Scientist: The target is a class A beta-lactamase catalytic domain-containing protein from Cyanophyceae: MRGNDPKNPIRNKIITEQAARLMYEIITGQAISPESSQEMRYYLNRINMMQDGSWKNIDPDQGQGHFNPIKGFFGEYFANSDPKNIKEFASKAGWTSDSRSEVAYINDGQVAYILAVFTQDATYAQNWQIFPKISELVYQKMQQIHLKYNTP

The starting nanobody, numbered sequentially along its chain, is: QVQLQESGGGLVQAGGSLRLSCAASGTTVSDYINGWYRQAPGKEREFVAAISRNGITAYADSVKGRFTISRDNAKNTVYLQMNSLKPEDTAVYYCAVIENDGYTFKDKFYWGQGTQVTVSS

In silico complex, binder last:
């Protein structure tokens, strides 16, 4: 029996934290320079395709750089619920046969947060519902915290 | 001008129920967070319940399971259903429309005039 590290949990934790920190630096203008941060933020921004519905036209089966950053990821929850109320959604997502990962910045005008989830498990990588459901759960909790602790 | 008009308060015996209403004008309640707060004599105003733009709710621990916030967008009205009332629920209840932006996180509260709820033993 291997010890308590069967799936490289330390490496996965470090990668997730580093991705979240980089997103934080981009959003706050601290990644390399304010200008570089703004450019990276622009290219990571998915809000237009989320709000105008064009994300539905990206066919992931074409394989030729037709990566869909919304379908099967955090943004799909927002795109299917109330996308007009999302002020910013910036994300970087990745998917292989045995991994699915995303780091995102979400701002709906009421709450703003960074969510990073990295998985290395073929069951989770092939389940297109998991990341949208995680996104929904986290969003609901962040809203509830804001509602309860937002005092005059 | 945002105006909020509460109604439905009154005197009720412990274990009873009341439904508070907050009719809004000059704003659309579904565009904002809506909340209920209460203030007992000699105490600070405290959070009771709130509902987000997309219907997510939160409650103070002392009222969870007994109170329900809801919204009727067609009537531009927010409700607080209060069941299993206790004497410690006695307070002036204020409706709030809560405006924020995601950058400053400084919310602006628009308050109603308040409605008295008195729960007798």

Colleague: Structures and binding changes here are computed rather than measured, reflecting how a prediction model rates each variant's interface.

Scientist: Starting from that template, what about histidine in place of Ser52, tyrosine in place of Arg53 and histidine in place of Asp107?

Colleague: That mutant scores far below the template, with no reliable pose. In the template's CDR2, Ser52 rests on the target's Leu147 and Arg53 hydrogen-bonds to its Asp108 backbone. In CDR3, Asp107 bonds to the target's His146 and Asn150. Three rings may disrupt these contacts, but none can be singled out.

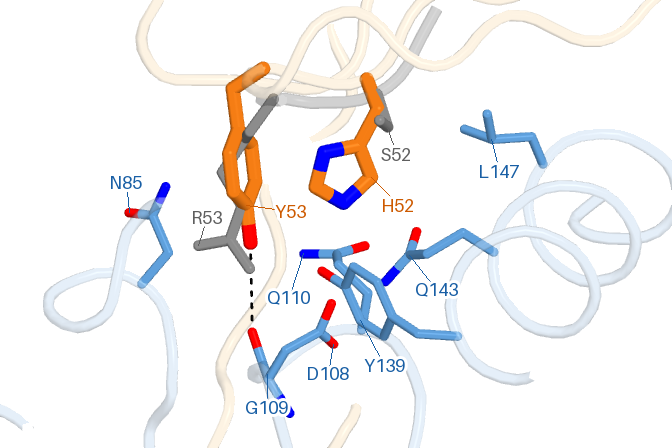
Tyrosine in place of Arg53 and histidine in place of Ser52 near the target's Asp108 and Leu147, with old side chains gray, new ones orange and target residues blue. Throughout, dashed lines are the polar contacts of just the one model drawn; a bond that most other predictions lack is treated as absent in the text.

Scientist: And asparagine in place of Thr57, glycine in place of Asp101 and methionine in place of Asp107?

Colleague: Together they are predicted to be very harmful, and the pose is uncertain. Thr57 bonds to the target's Gln144 through its backbone, and Asp101 only grazes the target. Methionine cannot reproduce Asp107's hydrogen bonds, one plausible cause.

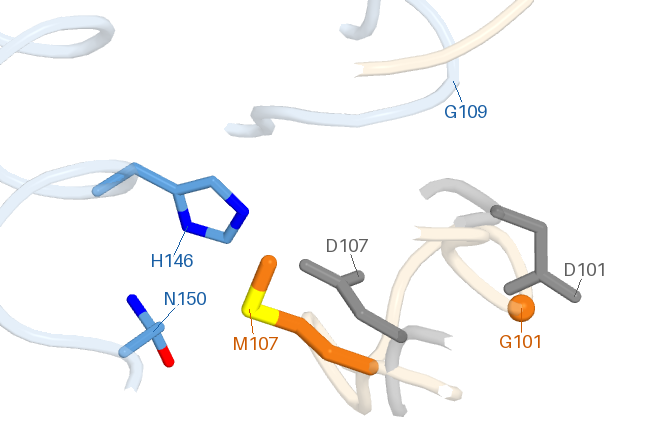
Methionine in place of Asp107 and glycine in place of Asp101, with the target's Gly109, His146 and Asn150.

Scientist: How about leucine in place of Ala50 and threonine in place of Asn100?

Colleague: This scores far lower, without a dependable pose. Ala50 in CDR2 lies against the target's Leu147, perhaps leaving little room. In CDR3, shorter threonine might miss Asn100's bond to the target's Gly109 backbone.

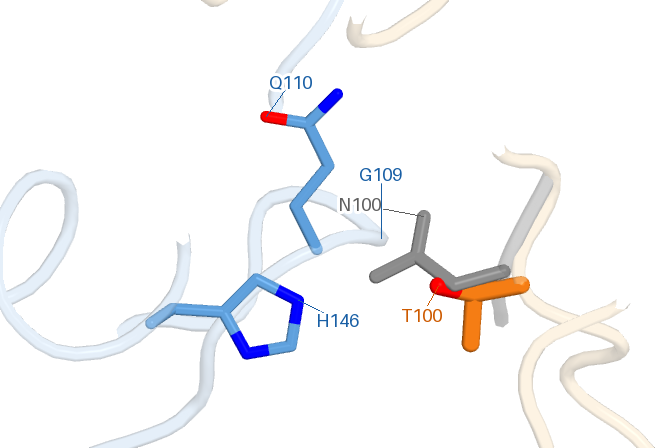
Threonine in place of Asn100, overlaid on the template's pose, with the target's Gly109, Gln110 and His146.

Scientist: What about histidine in place of Tyr59 and asparagine in place of Phe109?

Colleague: The pair is predicted to be very harmful, leaving no clear binding mode. Tyr59 only brushes the target's Lys148, but Phe109 in CDR3 covers its Asn150, Thr151 and Pro152. A small polar side chain probably cannot replace that ring.

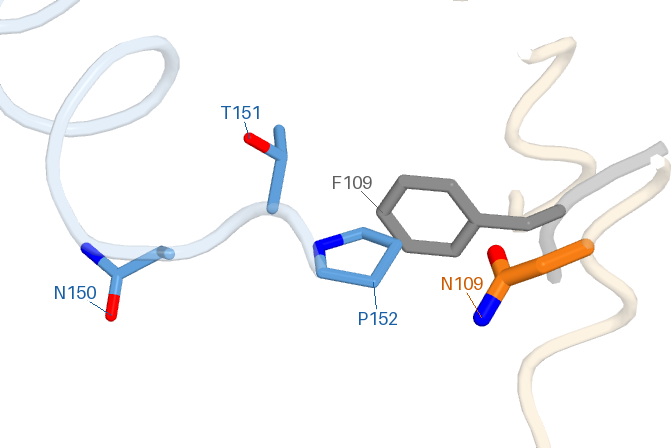
Asparagine in place of Phe109, with the target's Asn150, Thr151 and Pro152.

Scientist: Take valine in place of Ile33 and proline in place of Asn54.

Colleague: These are predicted to be harmless, scoring about level, so the template stays. Valine keeps this CDR1 position against the target's Gln110 and Leu147. Proline loses the hydrogen bond to the target's Tyr139, and Asn100 loses its bond to the target's Gly109, so both seem dispensable here.

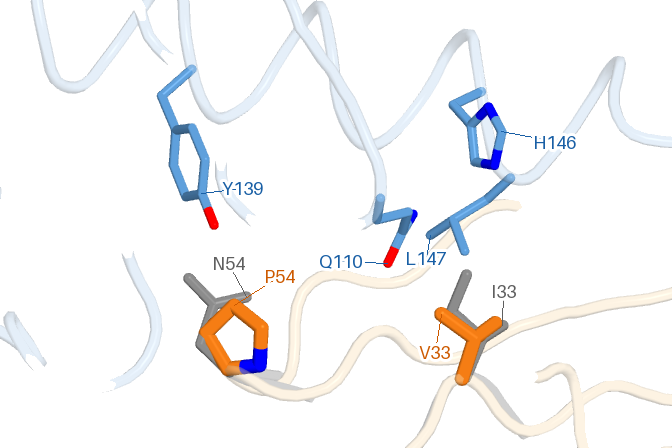
Valine in place of Ile33 and proline in place of Asn54, with the target's Gln110, Tyr139 and Leu147.

Scientist: What of glutamate in place of Tyr59, leucine in place of Phe105 and tryptophan in place of Phe109?

Colleague: This mutant scores above the template and replaces it. Trp109 covers the same target stretch, Asn150 to Pro152, where its broader ring may help. Glu59 remains peripheral, and Leu105 touches more lightly than phenylalanine does on the target's Val111 and Ala112. Ser52 and Asn54 gain bonds to the target's Gln143, while bonds to its Tyr139 and Asn150 backbone disappear. No single mutation can take the credit.

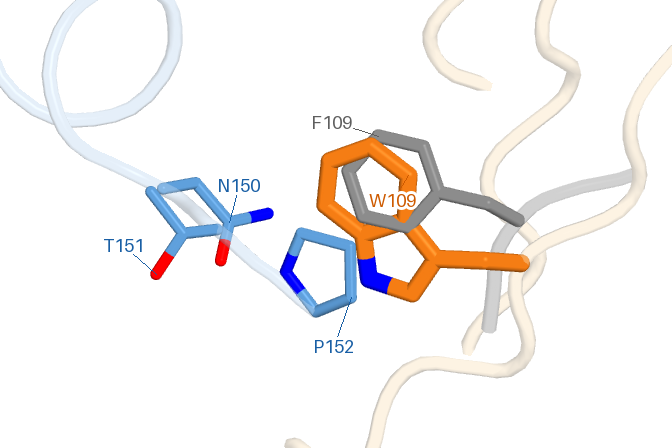
Tryptophan in place of Phe109, with the target's Asn150, Thr151 and Pro152.

Scientist: Then glutamate in place of Ala50 and histidine in place of Ile56?

Colleague: They score far below the new template, with no trustworthy pose. Glutamate would put bulk and charge against the target's nonpolar Leu147. Histidine may also fit poorly where Ile56, in CDR2, lies along the target's helical Gln140, Gln143 and Gln144.

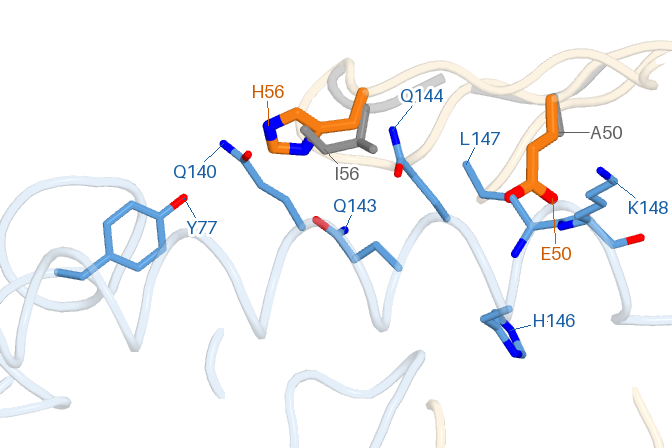
Histidine in place of Ile56 and glutamate in place of Ala50, overlaid on the template's pose, with the target's Gln143, Gln144 and Leu147.

Scientist: And asparagine in place of Ser52 with valine in place of Ile56?

Colleague: The pair is predicted to be helpful and becomes the template. Asn52 keeps serine's bond to the target's Gln143 and its contact with Leu147, while Val56 packs only against Gln143. Asn54 regains its bond to the target's Tyr139, and Thr57 loses its bond to Gln144. CDR2 may sit more comfortably, though the contacts don't clearly explain the gain.

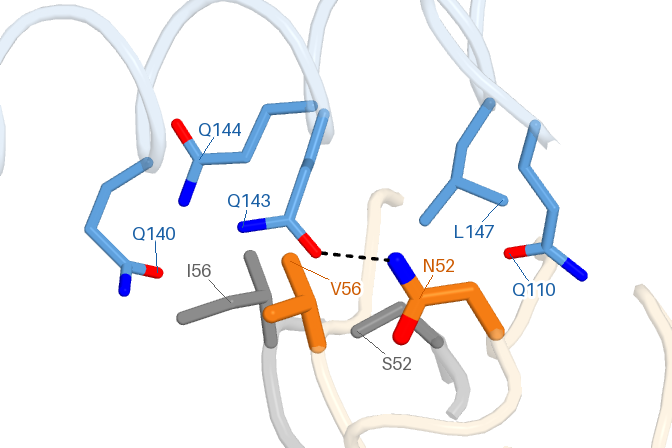
Valine in place of Ile56 and asparagine in place of Ser52, with the target's Gln143, Gln144 and Leu147.

Scientist: What about histidine in place of Ile33, threonine in place of Val56 and serine in place of Thr57?

Colleague: That scores far below the template. All three keep their contacts, and Asn54 even adds a bond to the target's Asn85, so contacts don't explain it. Possibly the more polar His33 and Thr56 are costlier to bury.

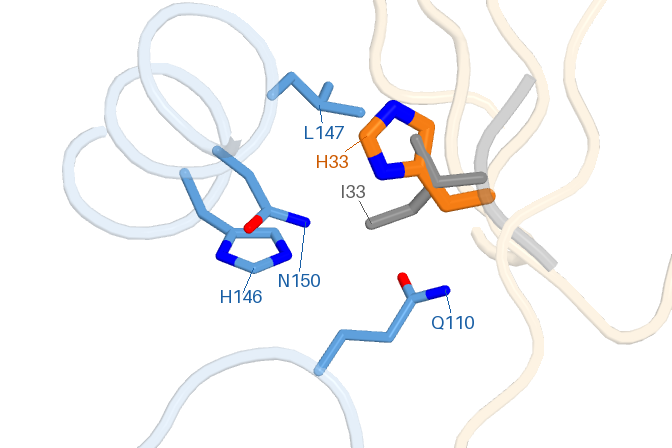
Histidine in place of Ile33, with the target's Gln110, His146 and Leu147.

Scientist: Consider leucine in place of Val56, serine in place of Gly102 and threonine in place of Asp107.

Colleague: The set is predicted to be harmful. Leu56 adds contact with the target's Gln144, and Ser102, like glycine, bonds to the target's Asn107. But the binder's Thr107 loses aspartate's bond to the target's Asn150 and holds no stable contact, which may outweigh the added packing.

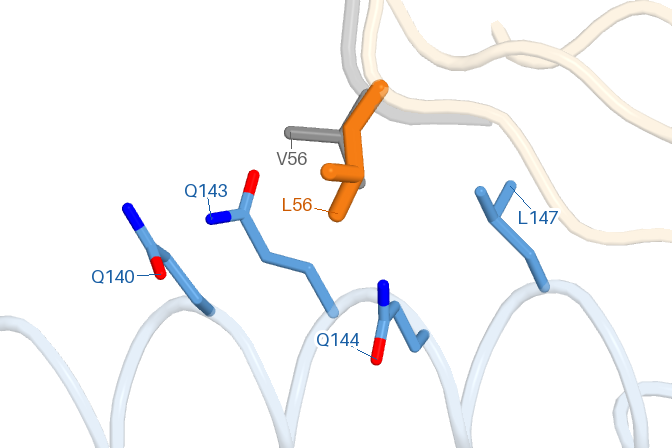
Leucine in place of Val56, with the target's Gln143 and Gln144.

Scientist: How do threonine in place of Asp31 and glutamate in place of Asp107 fare?

Colleague: They score above the template and are carried forward. Thr31 in CDR1 only skims the target's Gln110, as aspartate does. Glu107 bonds to both His146 and Asn150 on the target, where the template's aspartate reaches only Asn150, so extra length plausibly helps. Arg53 also gains a salt bridge to the target's Asp108, and Leu105 settles against its Gln110.

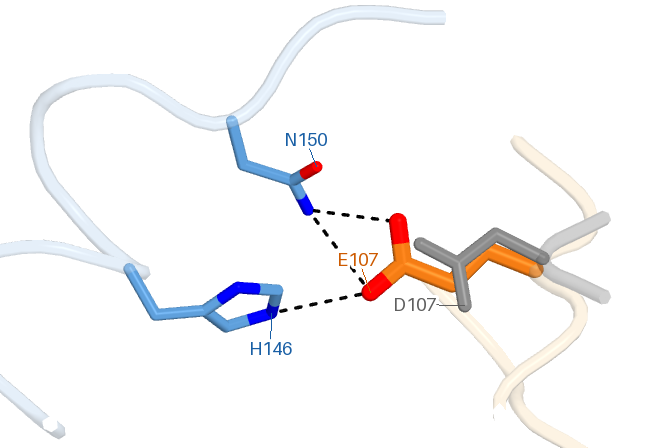
Glutamate in place of Asp107, with the target's His146 and Asn150.

Scientist: And glutamine in place of Val56 with leucine in place of Ile98?

Colleague: This mutant falls far below the template, and its placement is unresolved. Long, polar glutamine may not fit Val56's spot against the target's Gln143. Ile98 hardly meets the target, but changing it could reshape CDR3.

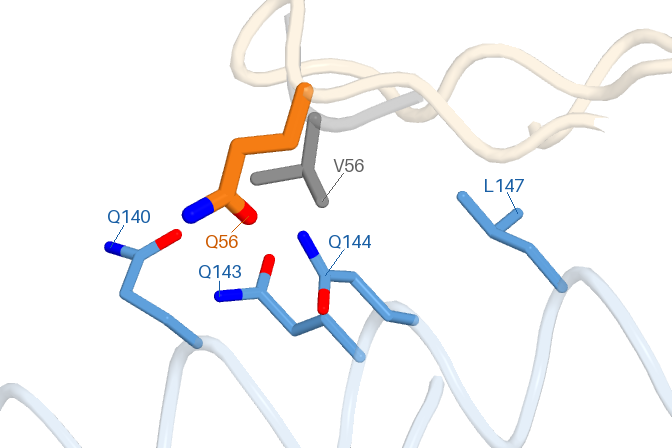
Glutamine in place of Val56, overlaid on the template's pose, with the target's Gln140, Gln143 and Gln144.

Scientist: What about phenylalanine in place of Ala50 and leucine in place of Arg53?

Colleague: They are predicted to be very harmful, with no convincing pose. Leucine cannot supply Arg53's salt bridge to the target's Asp108 or its side-chain hydrogen bonding around Asn85 and Gln110. Phenylalanine may also crowd the target's Leu147.

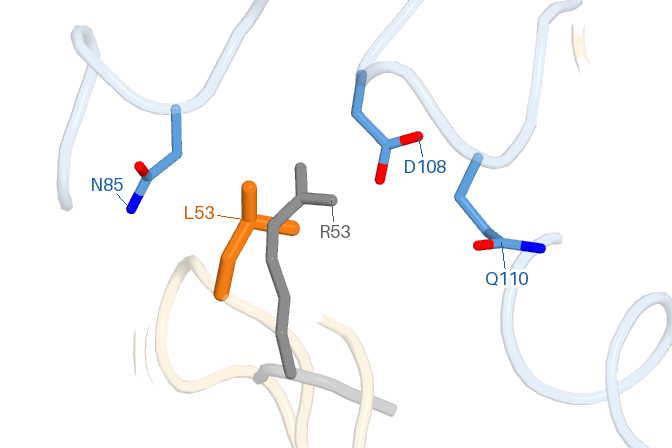
Leucine in place of Arg53, with the target's Asn85, Asp108 and Gln110.

Scientist: Take serine in place of Gly102, phenylalanine in place of Tyr103 and serine in place of Glu107.

Colleague: That scores below the template. CDR3 positions 102 and 103 lose their faint contacts, and Ser107 merely grazes the target's Asn150. Losing both of glutamate's hydrogen bonds is the likeliest cause.

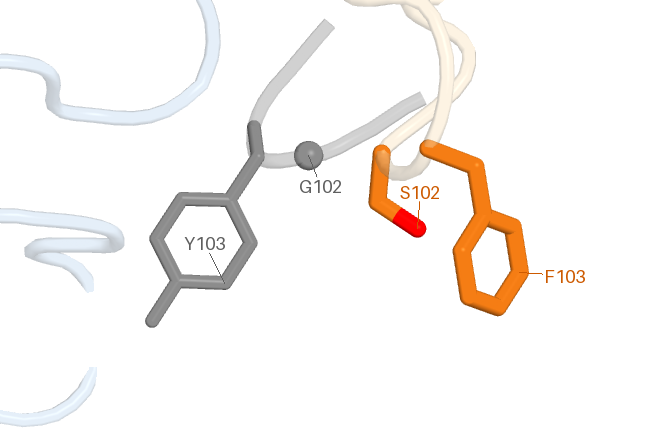
Phenylalanine in place of Tyr103 and serine in place of Gly102, with the old binder overlaid on the new pose and no target residue close enough to draw.

Scientist: How about arginine in place of Asn100 and asparagine in place of Tyr103?

Colleague: The prediction is that they are harmful. Arg100 trades the bond to the target's Gly109 for bonds to its Gln110 backbone and His146. However, Asn103 loses tyrosine's light contacts and Leu105 slips off the target's Gln110, so the new bonds may come at the expense of CDR3's fit.

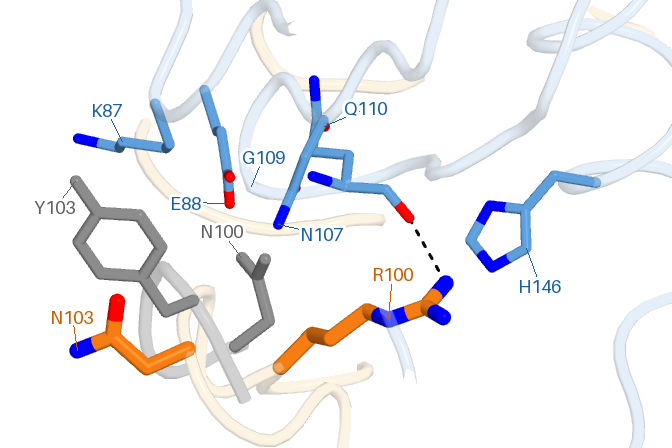
Arginine in place of Asn100 and asparagine in place of Tyr103, with the target's Lys87, Gly109, Gln110 and His146.

Scientist: And asparagine in place of Tyr103 with glutamate in place of Leu105?

Colleague: This scores far lower than the template. Asn103 again has no lasting contact. Leu105 packs against the target's Gly109, Gln110 and Ala112, whereas glutamate only brushes Gly109, suggesting this patch prefers a nonpolar partner.

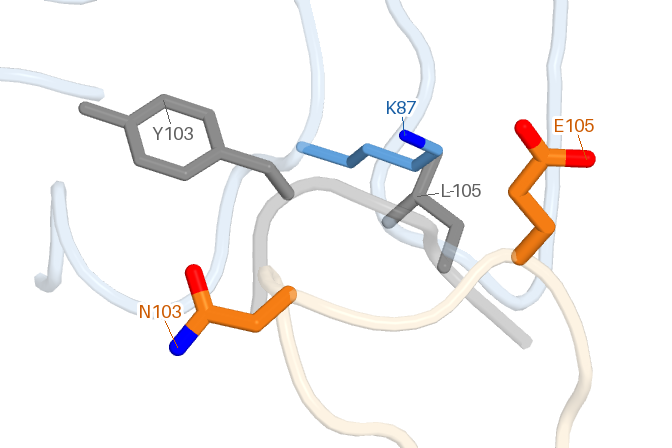
Glutamate in place of Leu105 and asparagine in place of Tyr103, with the old binder overlaid on the new pose and the target's Lys87.

Scientist: What of serine in place of Arg53 and tryptophan in place of Leu105?

Colleague: They are predicted to be harmful. Ser53 gives up arginine's salt bridge and hydrogen bonds, and Trp105 retains packing only with the target's Ala112. Asn54's new bond to the target's Asn85 apparently cannot compensate.

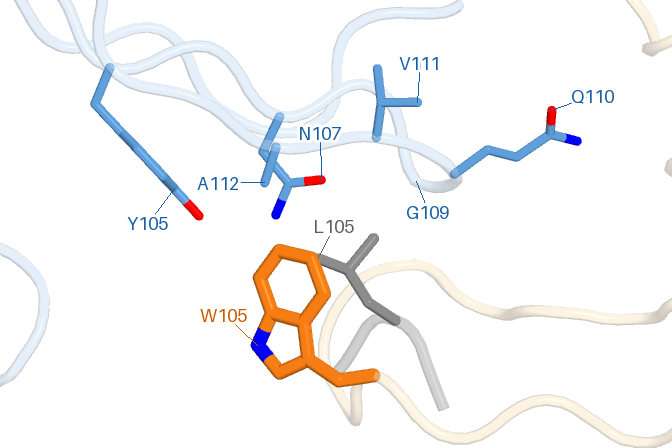
Tryptophan in place of Leu105, with the target's Gly109, Gln110 and Ala112.

Scientist: Which design is best overall?

Colleague: The template with Thr31, Asn52, Val56, Glu59, Leu105, Glu107 and Trp109, which scores far above the start and has a confidently predicted interface: QVQLQESGGGLVQAGGSLRLSCAASGTTVSTYINGWYRQAPGKEREFVAAINRNGVTAEADSVKGRFTISRDNAKNTVYLQMNSLKPEDTAVYYCAVIENDGYTLKEKWYWGQGTQVTVSS

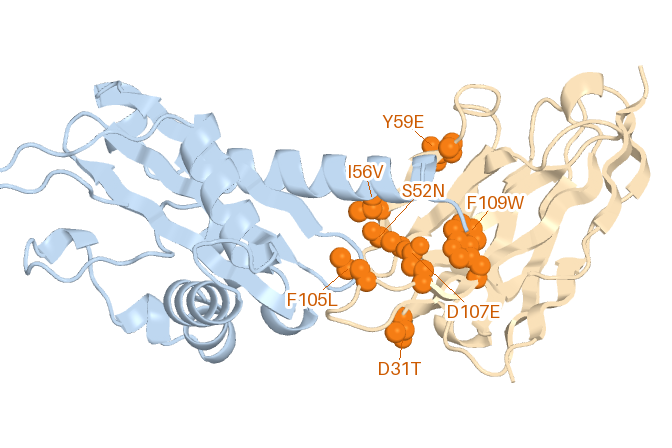
The final complex, with the target pale blue, the binder pale orange and side chains that differ from the start as orange spheres.

Scientist: So what does this target want?

Colleague: The mutations come in groups, so individual preferences are inferences. The predictions favor surrounding the target's Leu147 with the binder's Ile33, Phe47, small Ala50 and Ala58, while Asn52 and compact Val56 meet the target's Gln143. The binder's Asp61 pairs with the target's Lys148.

At the target's loop from Asp108 to Gln110, they favor the binder's Arg53 for charge and hydrogen bonds, Asn100 alongside, and nonpolar Leu105. Toward the target's tail, they favor an acid at binder position 107, preferably glutamate reaching His146 and Asn150, and a large aromatic at 109 against Pro152.

They disfavor enlarging Ala50, putting polar residues at 56, 105 or 109, and removing Arg53 or the acid at 107.